Nanobody variants against a Bacillota MmcQ family protein

The surface this nanobody covered on its target, an MmcQ family protein from Bacillota, was a stretch of beta strands with the adjoining loops and parts of two helices. It mixed exposed hydrophobic side chains with polar and acidic ones. All structures and outcomes here were computed, so they are plausible predictions that no measurement has checked.

Target sequence: MFYNEIFDKNIFNSKLAIAYGFSKVGDYYILQSDIDVENFNVIVKIGKYSFEVNVIELPFNEEYILFNVSDSKGKFVSKIRRNVNELIEDIVKNCFTSLDYRKILLDYVKEKYGTIPEEPWEDNNHATIKTTNTKKWYGIFMSIPYKTLGLDKSGKIDVLNVKLNQELIENLIDKKHFFPAYHMNKKYWISIVLDSDVDLNLVKSLIDKSFKLVEKVKD

Starting nanobody: QWQLVESGGGLVQAGGSLRLSCTASGFTLSPGALGWYRQTAGNEREWVALIFALGGTNYADSVKGRFTISRDNAKNTVYLQMNSLKPEDTAVYYCTAKRHSVRRPAEIYWGQGTPVTVSS

Numbering is sequential along each chain and follows no antibody scheme. All mutations were in the binder, and each variant was built on and compared with the current lead, initially the starting nanobody.

1. With A53S, predicted binding was essentially unaffected. In CDR2, alanine had only grazed target Q32 and I43, whereas serine hydrogen-bonded to Q32 through both backbone and side chain. Binder V102 lost its packing with target D90, possibly offsetting that gain. The mutation was not kept.

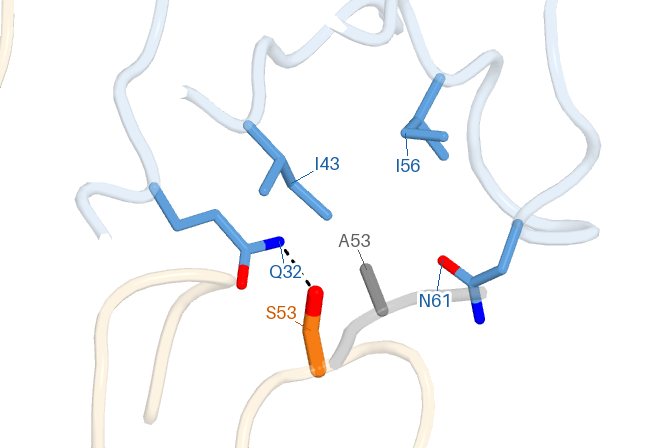
A53S near target Q32, I43, I56 and N61, with the old side chain gray, the new one orange and target residues blue. Throughout, dashed lines are the polar contacts of just the one model drawn; the text follows the consensus of the predictions, so the two can differ.

2. The A106V variant was predicted to bind more tightly than the current lead, and replaced it. This CDR3 alanine had scarcely reached target Y20 and G21, where a helix gives way to a loop. Valine rested against both, so its extra methyl groups probably filled a small gap.

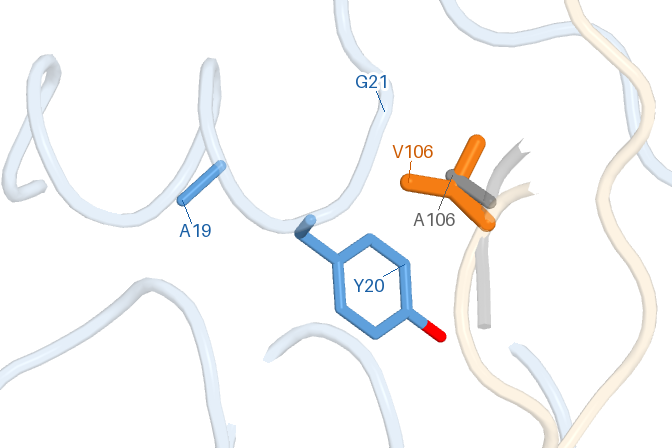
A106V beside target A19, Y20 and G21.

3. G32S+N58D was expected to improve binding, and both mutations were carried forward. In CDR1, serine only brushed target Q32, giving up glycine's backbone hydrogen bond. In CDR2, residue 58 stayed against target V25 but switched its hydrogen bond from target Y28 to the G26 backbone. Binder S30 also gained packing with target P59, and binder K98 moved a bond from the backbone of target F22 to that of G21. Neither mutation could be credited separately.

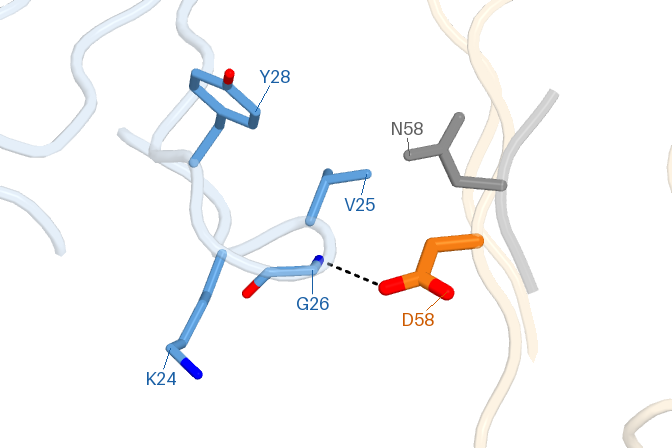
N58D with target K24, V25, G26 and Y28.

4. As for S30I+F52Y, modelled binding hardly changed, and the current lead stayed. In CDR1, isoleucine traded a backbone hydrogen bond to target Q32 for packing with L58. In CDR2, tyrosine still met target I30 but exchanged V25 for I43. Gains and losses may have cancelled.

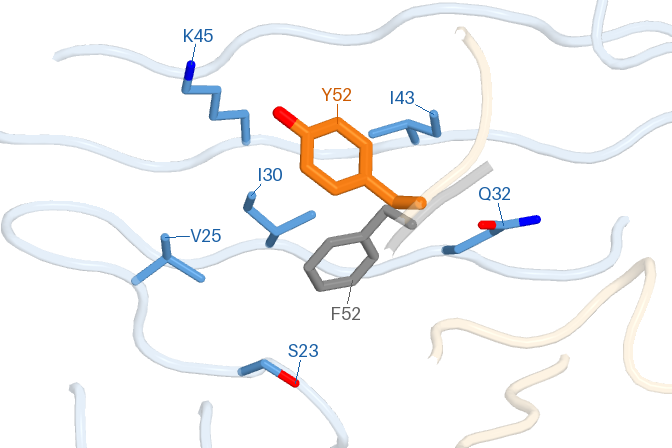
F52Y among target V25, I30, Q32 and I43.

5. The A33S+A53H variant was computed to bind less tightly than the current lead and was dropped. S33 in CDR1 pressed against target Q32, while H53 hydrogen-bonded to target Q32 and N41 but left N61. The pose shifted, and binder S30 and P31 lost contacts. Histidine may have been too bulky here, though it was not tried alone.

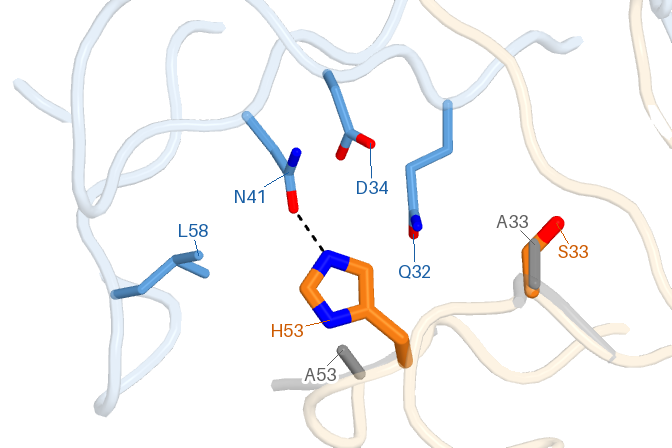
A53H+A33S near target Q32, D34, N41 and L58, with the old binder overlaid on the new pose.

6. A53S+G56I was expected to improve binding greatly, and this variant became the current lead. Binder G56 in CDR2 had lacked a stable partner, but isoleucine lay across target I30 and I43, a hydrophobic patch on the strands. S53 added side-chain hydrogen bonds to target Q32 and N61 and packing with target I56. Binder S30 and N73 also bonded to N61. Since A53S alone had been neutral in an earlier background, the gain probably came from the isoleucine or from the pair together.

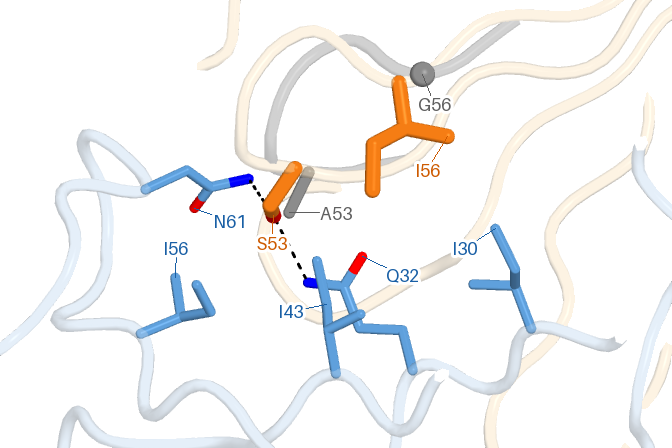
A53S+G56I facing target I30, Q32, I43, I56 and N61.

7. With R103Y+V106L, predicted binding stayed about level, and neither CDR3 mutation was kept. Arginine had formed a salt bridge with target E86, whereas tyrosine hydrogen-bonded to it and lay against E86 and D36, perhaps a fair exchange. Leucine held on to target G21 but lost Y20.

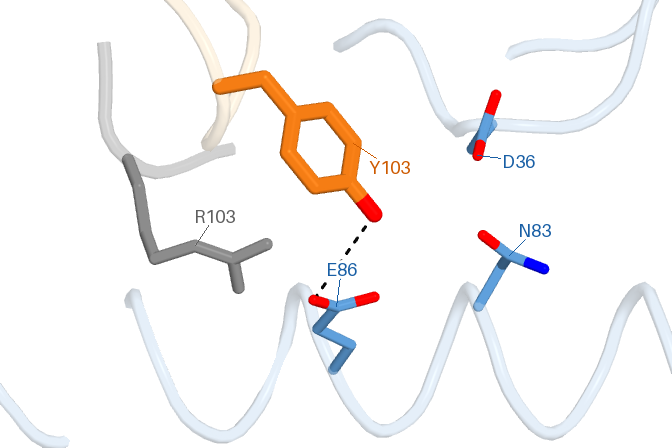
R103Y near target D36, N83 and E86, with the old binder overlaid on the new pose.

8. The V102P variant was predicted to bind about as well as the current lead, which remained in place. Both side chains sat against the target helix at L87 and D90, suggesting that either compact nonpolar residue suited this CDR3 site.

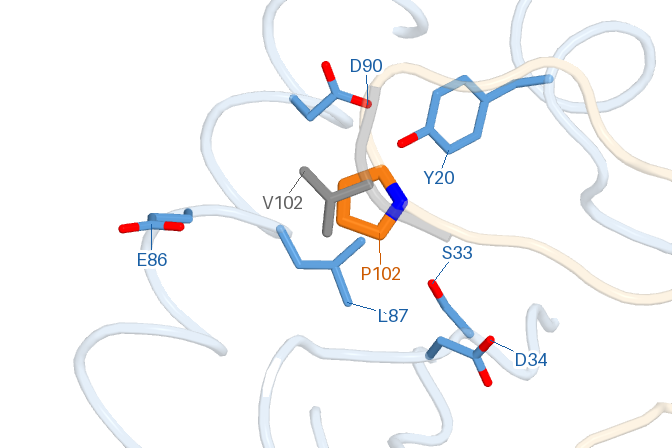
V102P with target E86, L87 and D90.

9. F52P was expected to weaken binding severely and was rejected. Proline touched target I30 as phenylalanine had, but binder S53 lost its backbone hydrogen bond to target Q32, and binder P31 lost target N41 and L58. Proline restricts the backbone and lacks an amide hydrogen, so it may have distorted CDR2 and disturbed neighbouring CDR1.

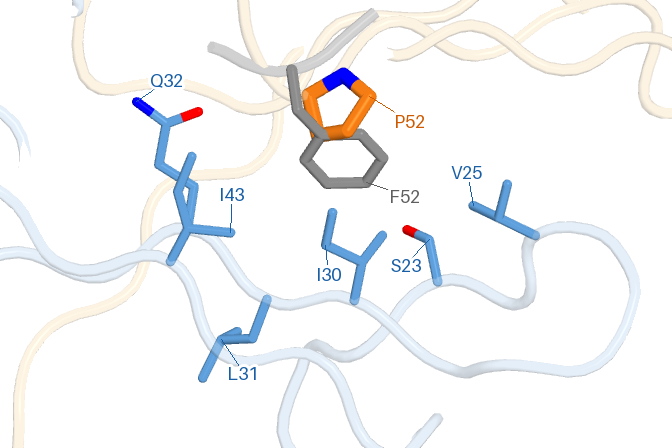
F52P beside target V25, I30, Q32 and I43.

10. In the case of A33Q+F52L, computed binding was much the same, and the current lead stood. Glutamine replaced alanine's faint contact with target Q32 by a hydrogen bond to S23, although binder V106 lost target Y20. Leucine preserved the packing with target I30, suggesting that position 52 did not require an aromatic ring.

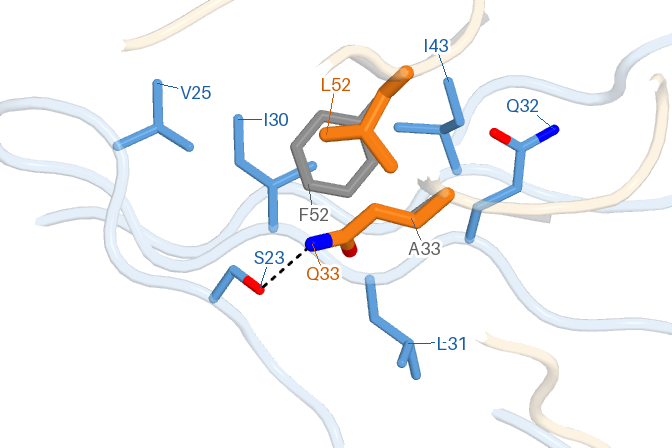
F52L+A33Q near target S23, V25, I30 and Q32.

11. The H100Y+S101K variant was modelled as binding less tightly than the current lead and was set aside. In CDR3, tyrosine retained histidine's packing but lost its hydrogen bonds to target S33. Lysine, replacing a loosely engaged serine, gained a salt bridge with target D36. The missing S33 bonds may have outweighed this, though contacts changed elsewhere too.

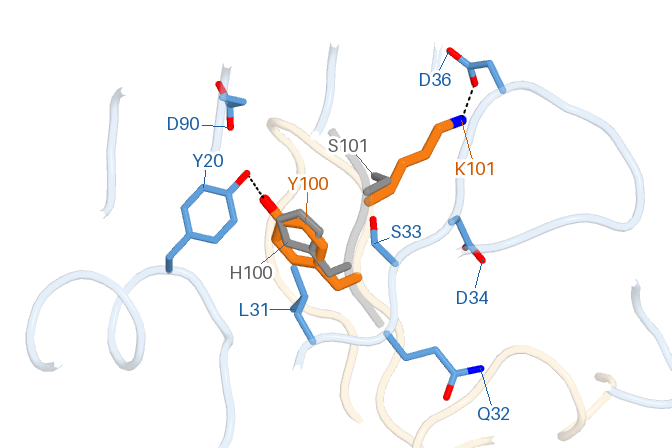
H100Y+S101K among target Y20, L31, S33, D34 and D36.

12. D58L+V106Y was expected to weaken binding sharply and was discarded. Leucine met target V25 just as aspartate had, while tyrosine kept target G21 but lost Y20. Binder I56 also came off target I43. Losing Y20 had been tolerated in variants 7 and 10, so tyrosine's bulk or the removal of aspartate seemed likelier causes.

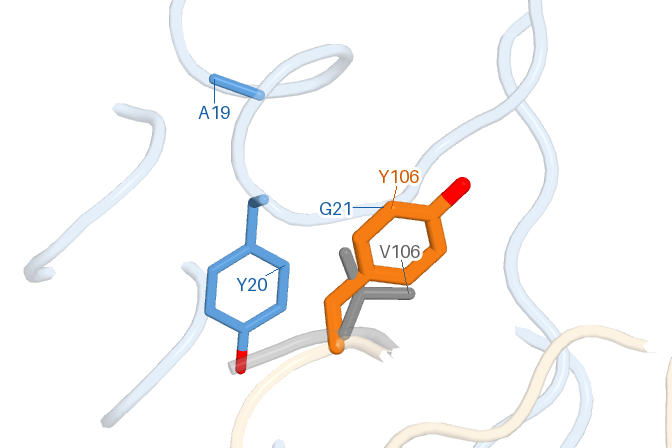
V106Y beside target A19, Y20 and G21.

13. With L50D+K98V, predicted binding suffered, so the current lead was retained. K98 in CDR3 had hydrogen-bonded to target S23 and the G21 backbone, but the short, nonpolar valine found no lasting partner. Residue 50 in CDR2 only skimmed target S23 either way. The lost bonds were a plausible cause, as was placing a charge near the interface.

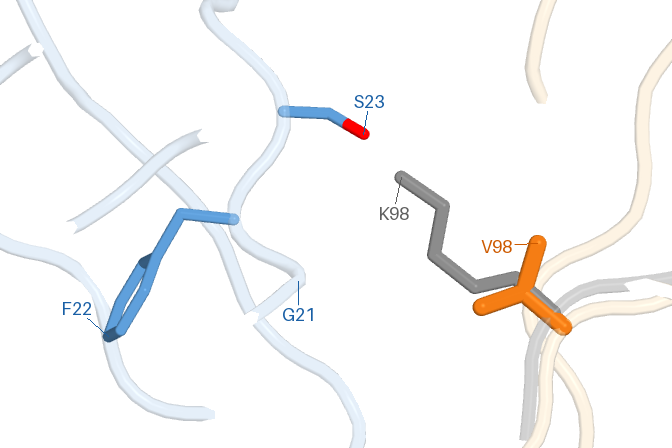
K98V with target G21, F22 and S23.

14. The S30R+R99N variant was predicted to bind far less tightly than the current lead and went no further. S30 had touched target P59 and made a backbone hydrogen bond to N61, while R99 in CDR3 had formed a salt bridge with target D34. Neither replacement engaged the target consistently, and binder P31 lost its contacts too. Loosening two loops at once probably explained the large drop.

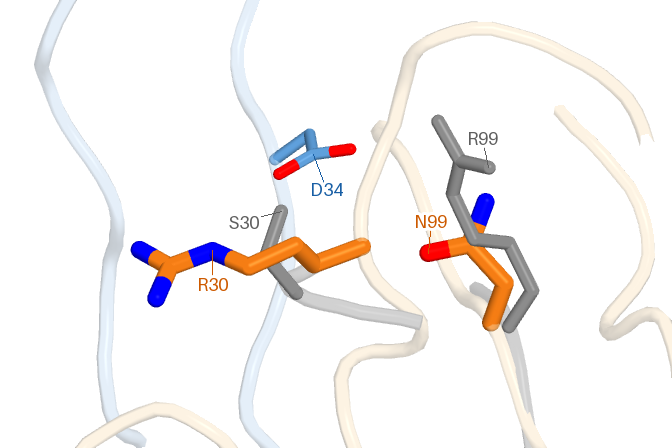
S30R+R99N and target D34, with the old binder overlaid on the new pose.

15. L54G+R103G was expected to leave binding about as it was and was not adopted. L54 in CDR2 had packed against target I43, N54, I56 and E63, and R103 had bonded to target E86 and D90. The glycines made only glancing contact. Binder P31 and D58 regained hydrogen bonds while others were lost, and the contacts did not explain why the cost was so small.

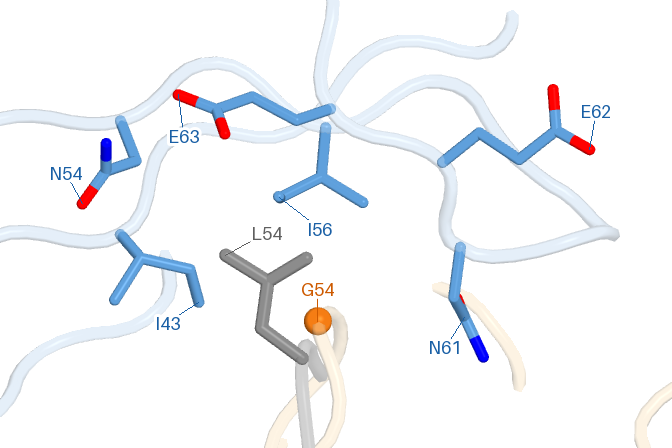
L54G near target I43, N54, I56, N61 and E63.

The best design overall was variant 6, which carried G32S+A53S+G56I+N58D+A106V. It was predicted to bind far better than the start, with a confidently modelled interface.

Final nanobody: QWQLVESGGGLVQAGGSLRLSCTASGFTLSPSALGWYRQTAGNEREWVALIFSLGITDYADSVKGRFTISRDNAKNTVYLQMNSLKPEDTAVYYCTAKRHSVRRPVEIYWGQGTPVTVSS

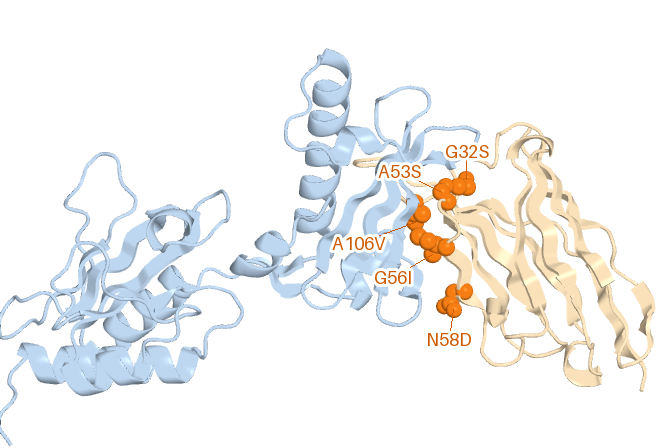
The final complex, with the target pale blue, the binder pale orange and side chains that differ from the start as orange spheres.

For this target, the predictions favored branched hydrophobic side chains at two binder sites: isoleucine at 56, over target I30 and I43, and valine at 106, against target Y20 and G21. Around these they favored a polar network, with binder S53 bonding to target Q32 and N61, K98 to target G21 and S23, R99 to target D34, and H100 to target Y20 and S33. Serines at 30 and 32 and aspartate at 58 completed the preferred set, though most of this evidence came from paired mutations.

Binder positions 54 and 103 looked permissive, 102 accepted valine or proline, and 52 accepted phenylalanine, tyrosine or leucine. The clearest thing to avoid was proline at 52. The predictions also disfavored pairs that put histidine at 53 or tyrosine at 106, or that removed polar bonds made by binder residues 98 to 100.